# Interface mutations in a minibinder against excinuclease ABC subunit C

The starting design was a 73-residue minibinder, modelled against a sequence from excinuclease ABC subunit C of the Parcubacteria group. All structures and binding effects described here were computed, not measured.

Target sequence: MFSTYILQSDLDGGYYYGYTEQDVASRLLEHNEGKSPYTKKFRPWKIVWYASFVTKKQAQDFEKYLKTPSGHAFSRKRFL

Starting design: SREEREEILERVKSEVESEVADQEESGKPDAPFVFDFHLNGNRVEIFFNSKLSIEELIESVGQVLSFALESLQ

In silico complex, binder last:
């Protein structure tokens, strides 16, 4: 399964939008261990939403959409 | 097709209503929702860890499923 996910920072409440081929929980642990340059400054993070799809294309396309201004507005209205 | 979309929407409504009722009976209203759909060789798992109304959940789940099914074609 391939996943699009949204994290929220406990530090500043900001959101992070990502893609992973791992378990989303395993990916979260990597972020909270400081393995990603952008997310380590705002640790700790929690999972607030994800969707898992059977194809890489589905998950990457959905992540790409969510990272647009329209996608941010949509996710805040429908997921968060 | 319209008939396929109506069938999917009814499945989504049924699943969302069932999960919300189960959560209310559990006494843990802040627990996350996990939905897992198997449709025409497609599988979509969706996780929500936020407070949404039943109507918001139905719309959200339906829109993600629509996206997933359209992307296979």
């Amino acid at each position: 399964m391939f996943s699009t996910y949204i994290l929220q920072s406990d530090l500043d409440g900001g959101y992070y939008y990502g893609y992973t081929e791992q378990d989303v929980a395993s990916r979260l642990l990597e972020h909270n261990e400081g393995k990603s340059p952008y997310t380590k400054k705002f640790r700790p993070w929690k999972i607030v939403w994800y969707a898992s799809f059977v194809t890489k294309k589905q998950a990457q396309d959905f992540e790409k959409y969510l990272k647009t201004p329209s996608g941010h507005a949509f996710s805040r209205k429908r997921f968060l | 097709s319209r008939e396929e979309r109506e069938e999917i929407l009814e499945r989504v409504k049924s699943e969302v209503e069932s999960e919300v009722a189960d959560q209310e009976e559990s006494g843990k209203p802040d627990a996350p929702f996990v939905f897992d759909f198997h449709l025409n060789g497609n599988r979509v798992e969706i996780f929500f860890n936020s407070k949404l109304s039943i109507e918001e959940l139905i719309e959200s789940v339906g829109q993600v499923l629509s996206f997933a099914l359209e992307s296979l074609q």

The binder's second strand paired with a target strand, with E45, F47 and the following loop residue N49 making backbone hydrogen bonds to target S52, Y50 and V48, respectively. Its second helix lay against target F53, F62, F74, R78 and F79. Residues belong to the binder unless labelled as the target's. Each candidate was built from, and compared with, the incumbent, the best design so far.

## E45F, Q63M and F67S

On the strand, E45 touched target Y50; on the helix, Q63 touched target F74, and F67 lay against target F53, Q58, D61 and F62. In this variant, the binder's predicted hold was about the same, and the incumbent stayed. F45 and M63 kept the old contacts, whereas S67 reached only target F62. The ring at 67 may have been dispensable, or its loss offset.

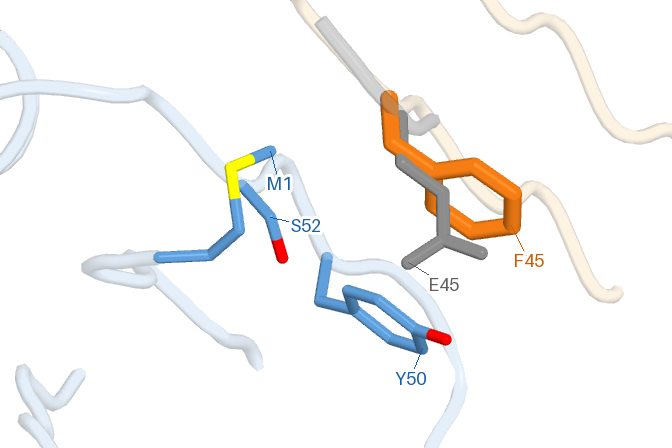
E45F beside target M1, Y50 and S52, with the old side chain gray, the new one orange and target residues blue. Throughout, dashed lines are the polar contacts of just the one model drawn; only those that persist from model to model count as bonds in the text.

## F47R, E59K and F67Y

Strand residue F47 rested on target I47 through Y50, helix residue E59 formed a salt bridge with target R78, and F67 sat by target Q58 and F62. Modelled binding persisted roughly unchanged, and the mutations were not kept. R47 hydrogen-bonded to the backbone of target I47, and Y67 to that of target Q58 and F62, perhaps offsetting repulsion between K59 and target R78.

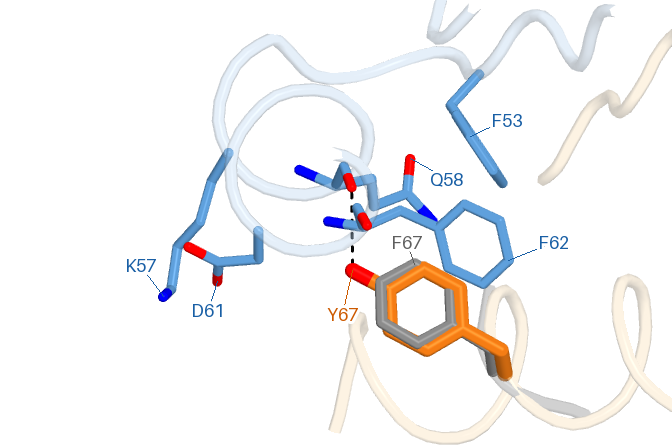
F67Y among target F53, Q58, D61 and F62.

## R43G, F48S and Q63R

Strand residues R43 and F48 touched target M1 and the target W49–F79 pair, respectively, while Q63 met target F74. The mutations weakened predicted affinity. R63 hydrogen-bonded to target Y65, but G43 and S48 only grazed the target, and neighbouring contacts disappeared. Lost aromatic packing at 48 was a plausible cause.

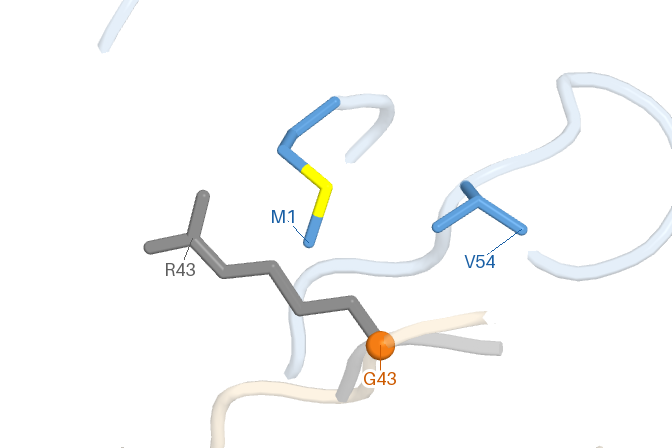
R43G near target M1 and V54.

## I46L

I46, in the paired strand, leaned on target W49. In the I46L variant, the predicted hold was essentially unchanged, and isoleucine was retained. Leucine touched target A51 instead, suggesting that a similarly sized aliphatic side chain could serve here.

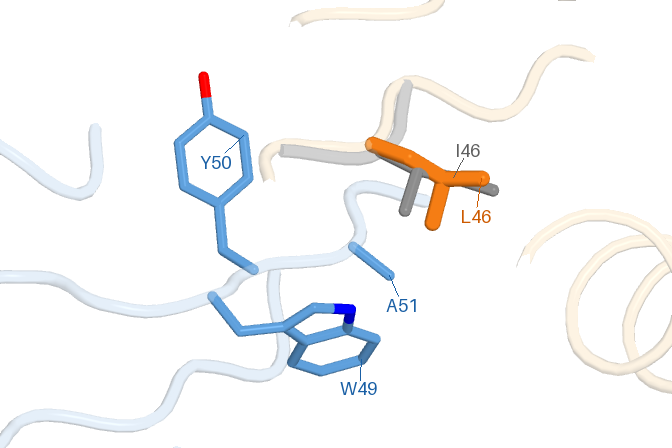
I46L beside target W49, Y50 and A51.

## R43L, F47E and E59R

R43 touched target M1, F47 covered the target strand, and E59 paired with target R78. For this variant, predicted binding deteriorated sharply. The binder could not be placed reliably, so no new contacts could be assigned. Carboxylate on a largely nonpolar patch and arginine facing target R78 may both have contributed.

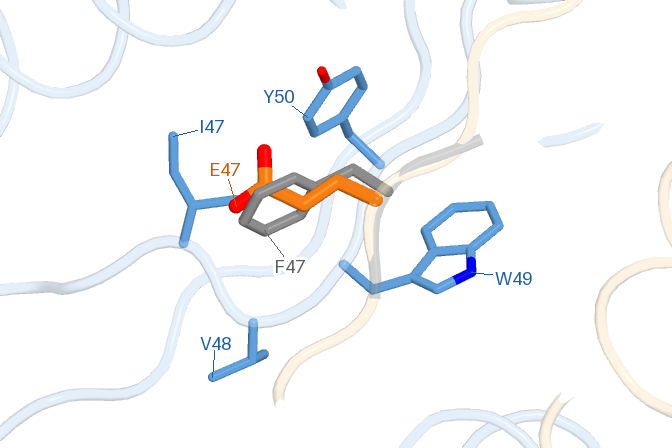
F47E with target I47, V48, W49 and Y50.

## R43V, E45D and F47W

Along the strand, R43 met target M1, while E45 and F47 both touched target Y50. The mutations greatly weakened predicted affinity. V43 and W47 kept the old partners, and D45 kept its backbone bond but no longer reached target Y50. N49 also lost its bond to target I47. These modest changes did not clearly explain so large a drop.

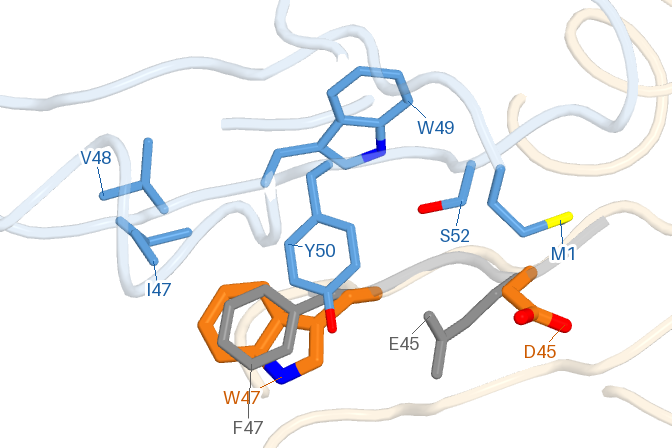
F47W and E45D along target I47, W49, Y50 and S52.

## S60G

Helix residue S60 touched target R78 and F79 and hydrogen-bonded to the backbone of the former. In the S60G variant, the predicted hold was stronger, and it became the incumbent. Glycine made only glancing contact, but E56 now reached target R78 and V64 reached target F62. Removing the side chain may have let the helix settle closer, outweighing the lost hydrogen bonding.

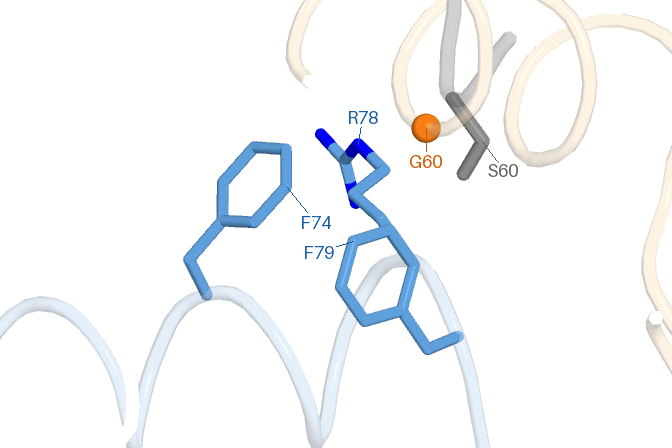
S60G facing target F74, R78 and F79.

## R43P, F47M and S50P

R43 touched target M1, F47 the target strand, and loop residue S50 target L80. For this variant, computed binding deteriorated. P43 added target V54 and M47 kept the old contacts, but P50 had no stable partner, and L52 left target R78. Proline restricts the backbone and may have distorted the strand or loop.

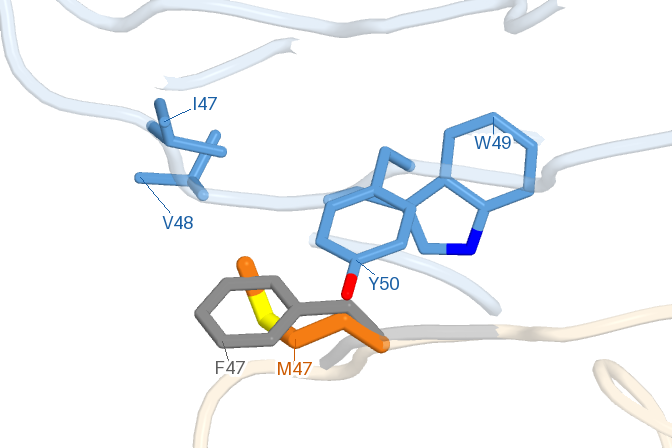
F47M over target I47, V48, W49 and Y50.

## K13E, L52E and V64T

K13, in the first helix, had no lasting target contact. Loop residue L52 touched target R78 and F79, and helix residue V64 sat among target W49, F53, F62 and F79. The mutations greatly weakened predicted affinity. E52 scarcely reached target F79, and T64 retained only target F53. Polar groups probably suited this aromatic surface poorly.

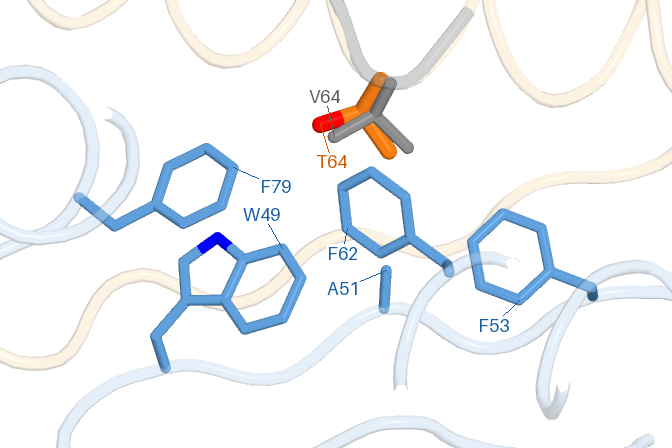
V64T among target W49, F53, F62 and F79.

## K28E, R43P and S50P

Loop residue K28 had no stable target partner, whereas R43 touched target M1 and S50 target L80. In this variant, the modelled hold was weaker. E28 remained unengaged and P43 kept target M1, but P50 lost its contact and L52 again left target R78. The recurrence implicated the prolines without distinguishing between them.

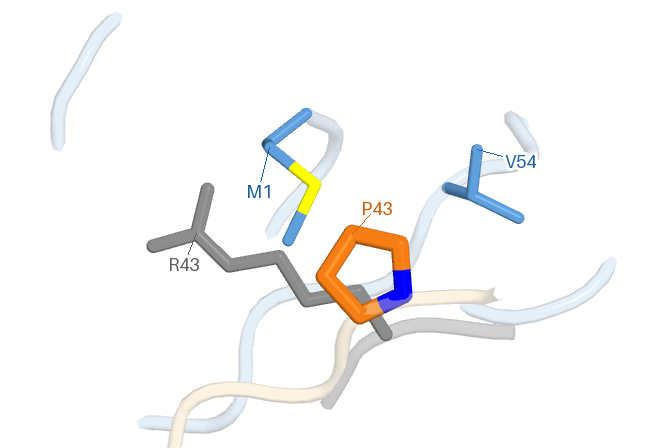
R43P near target M1 and V54.

## E56Q, G60W and V64I

On the helix, E56 touched target R78, G60 skimmed target F74, R78 and F79, and V64 occupied the target's aromatic cluster. Predicted binding deteriorated sharply. Q56 kept its partner, W60 made extensive contacts, and I64 exchanged target F79 for target A51. However, E45, I46 and F47 each lost packing, suggesting that added bulk on the helix disturbed the strand's fit.

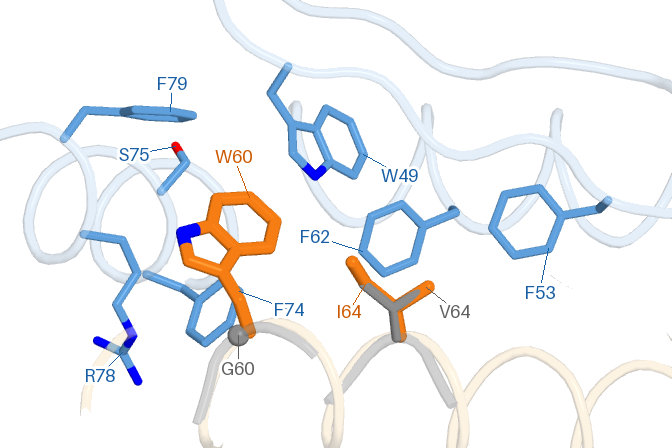
G60W and V64I among target W49, F53, F62, F74 and F79.

## E45D, N49M and L52Y

E45 touched target Y50, N49 target V48, and L52 target R78 and F79. The mutations greatly weakened computed affinity. M49 preserved the old contacts and Y52 added hydrogen bonds to the target backbone, yet D45 lost target Y50, S50 lost target L80, and E56 lost target R78. The shorter side chain at 45, crowding by tyrosine, or both may have been responsible.

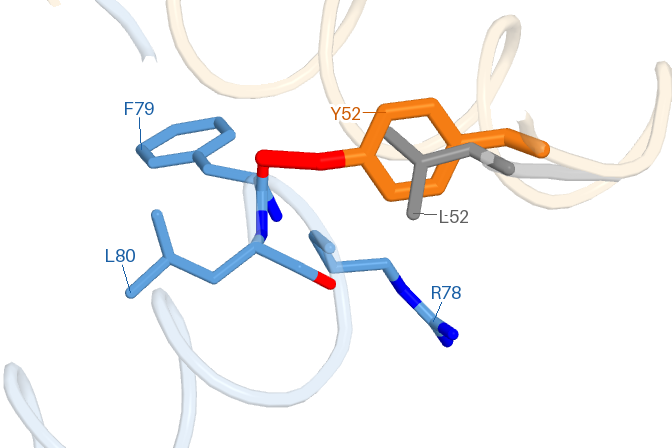
L52Y beside target R78, F79 and L80.

## F47M

F47 spanned target I47 through Y50. In the F47M variant, the predicted hold was about the same, and the incumbent stayed. Methionine lost target V48 but kept the other contacts, while E45 gained a hydrogen bond to target Y50. An aromatic ring appeared unnecessary here.

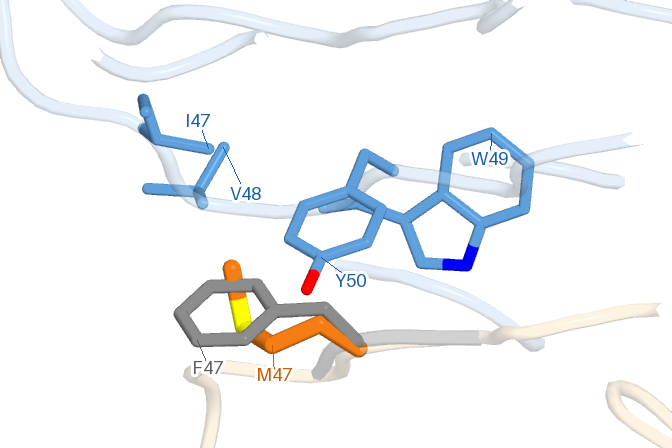
F47M against target I47, V48, W49 and Y50.

## L52M, V64T and F67H

L52 touched target R78 and F79, while V64 and F67 shared target F53 and F62. For this variant, modelled binding deteriorated. M52 kept its partners and H67 hydrogen-bonded to the backbone of target Q58, but T64 lost target W49 and F79. This again suggested, without isolating the effect, that a hydroxyl at 64 was unfavourable.

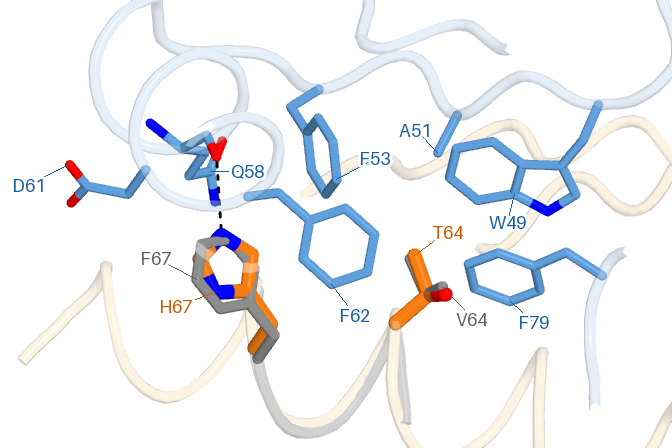
F67H and V64T with target W49, F53, Q58, F62 and F79.

## E45G, I46V and F48Y

E45 rested on target Y50, I46 on target W49, and F48 on target W49 and F79. The mutations weakened predicted affinity. V46 and Y48 kept those partners, and Y48 hydrogen-bonded to the backbone of target R78. G45 retained only its backbone bond, so lost packing and glycine's low strand propensity were possible causes.

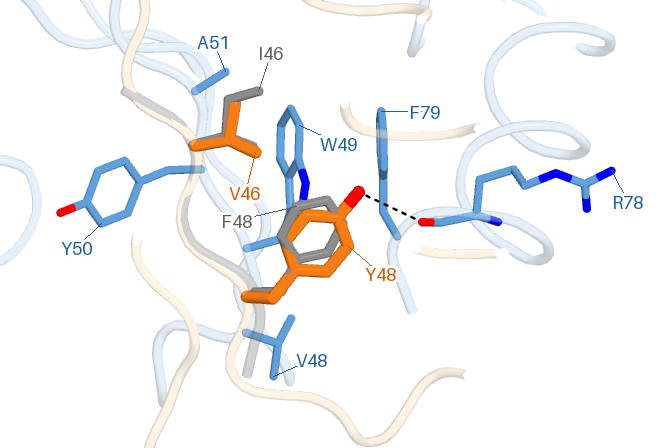
F48Y and I46V near target W49, A51, R78 and F79.

## F47M, N49K and E56D

F47 covered the target strand, N49 touched target V48, and E56 lay against target R78. In this variant, the predicted hold was stronger, and all three mutations joined S60G in the incumbent. D56 formed a salt bridge with target R78, K49 kept the old contacts, and M47 retained target W49 and Y50. Since F47M alone had been neutral, the salt bridge was a likely contributor, although its effect was not isolated.

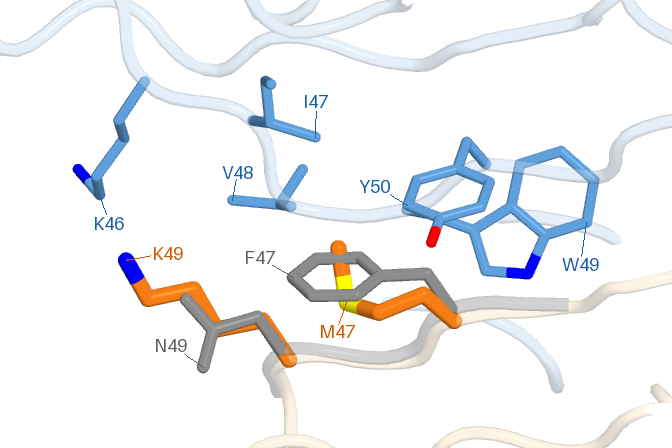
F47M and N49K along target K46 through Y50.

## F48Y, K49L and E59V

F48 touched target W49 and F79, K49 target V48, and E59 target R78. Computed binding persisted about unchanged, and the mutations were not kept. Y48 again bonded to the backbone of target R78, L49 added target K46, and V59 added target F74. These gains may have been balanced by D56 losing packing against target R78 and Q63 losing a hydrogen bond to target Y65.

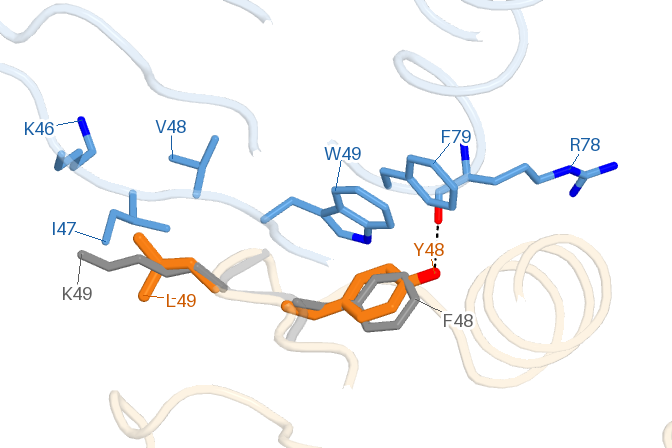
F48Y and K49L with target K46, V48, W49, R78 and F79.

## I46F

In the incumbent, I46 touched target W49 and A51. This single mutation greatly weakened predicted affinity. F46 retained only target A51, and V64 also lost target W49. Because leucine had earlier lost contact with target W49 without penalty, the likelier cause was the larger ring disrupting neighbouring packing.

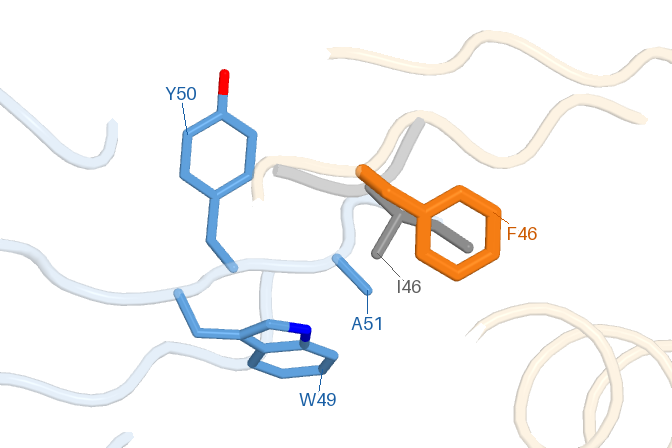
I46F beside target W49, Y50 and A51.

## E45S, F48R and F67L

E45 touched and hydrogen-bonded to target Y50, F48 met target W49 and F79, and F67 lay against target Q58, D61 and F62. In this variant, the predicted hold was far weaker. No dependable binding geometry emerged, leaving the contacts unknown. Placing a charge at the aromatic site of F48 was one plausible cause.

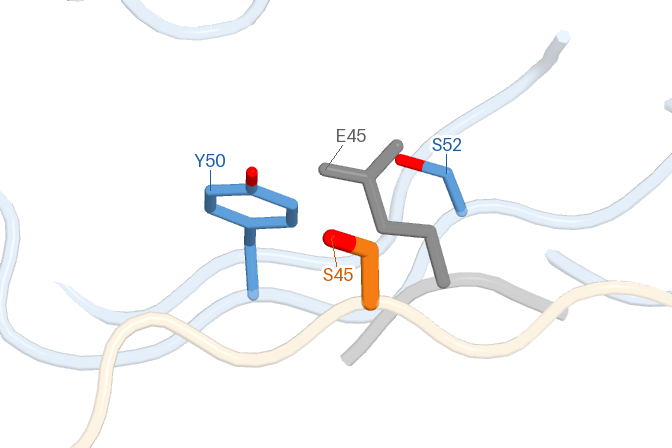
E45S near target Y50 and S52, with the variant overlaid on the incumbent's pose.

## The design carrying S60G, F47M, N49K and E56D

The best design overall combined these four mutations. It was predicted to bind better than the starting design, and its interface was modelled with confidence.

Final sequence: SREEREEILERVKSEVESEVADQEESGKPDAPFVFDFHLNGNRVEIMFKSKLSIEDLIEGVGQVLSFALESLQ

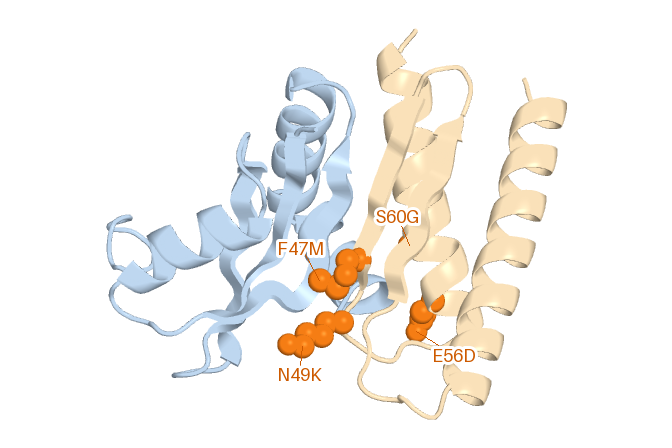
The final complex, with the target pale blue, the binder pale orange and side chains that differ from the start as orange spheres.

The predictions favoured a binder that paired its backbone at 45, 47 and 49 with the target strand and fitted I46, F48, L52 and V64 against the aromatic surface formed by target W49, F53, F62 and F79. Position 46 suited isoleucine or leucine but not phenylalanine, and glycine was preferred to serine at 60. Less directly, combined mutations supported an aromatic ring at 48, leucine at 52, valine at 64, a side chain at 45 long enough to reach target Y50, and aspartate at 56 facing target R78. Positions 47 and 67 tolerated some variation.

The predictions disfavoured candidates with small or charged residues at 48, polar residues at 52 or 64, paired prolines at 43 and 50, or added bulk at 60 and 64 together. A close fit of both strand and helix appeared to matter more than extra contacts from any one side chain.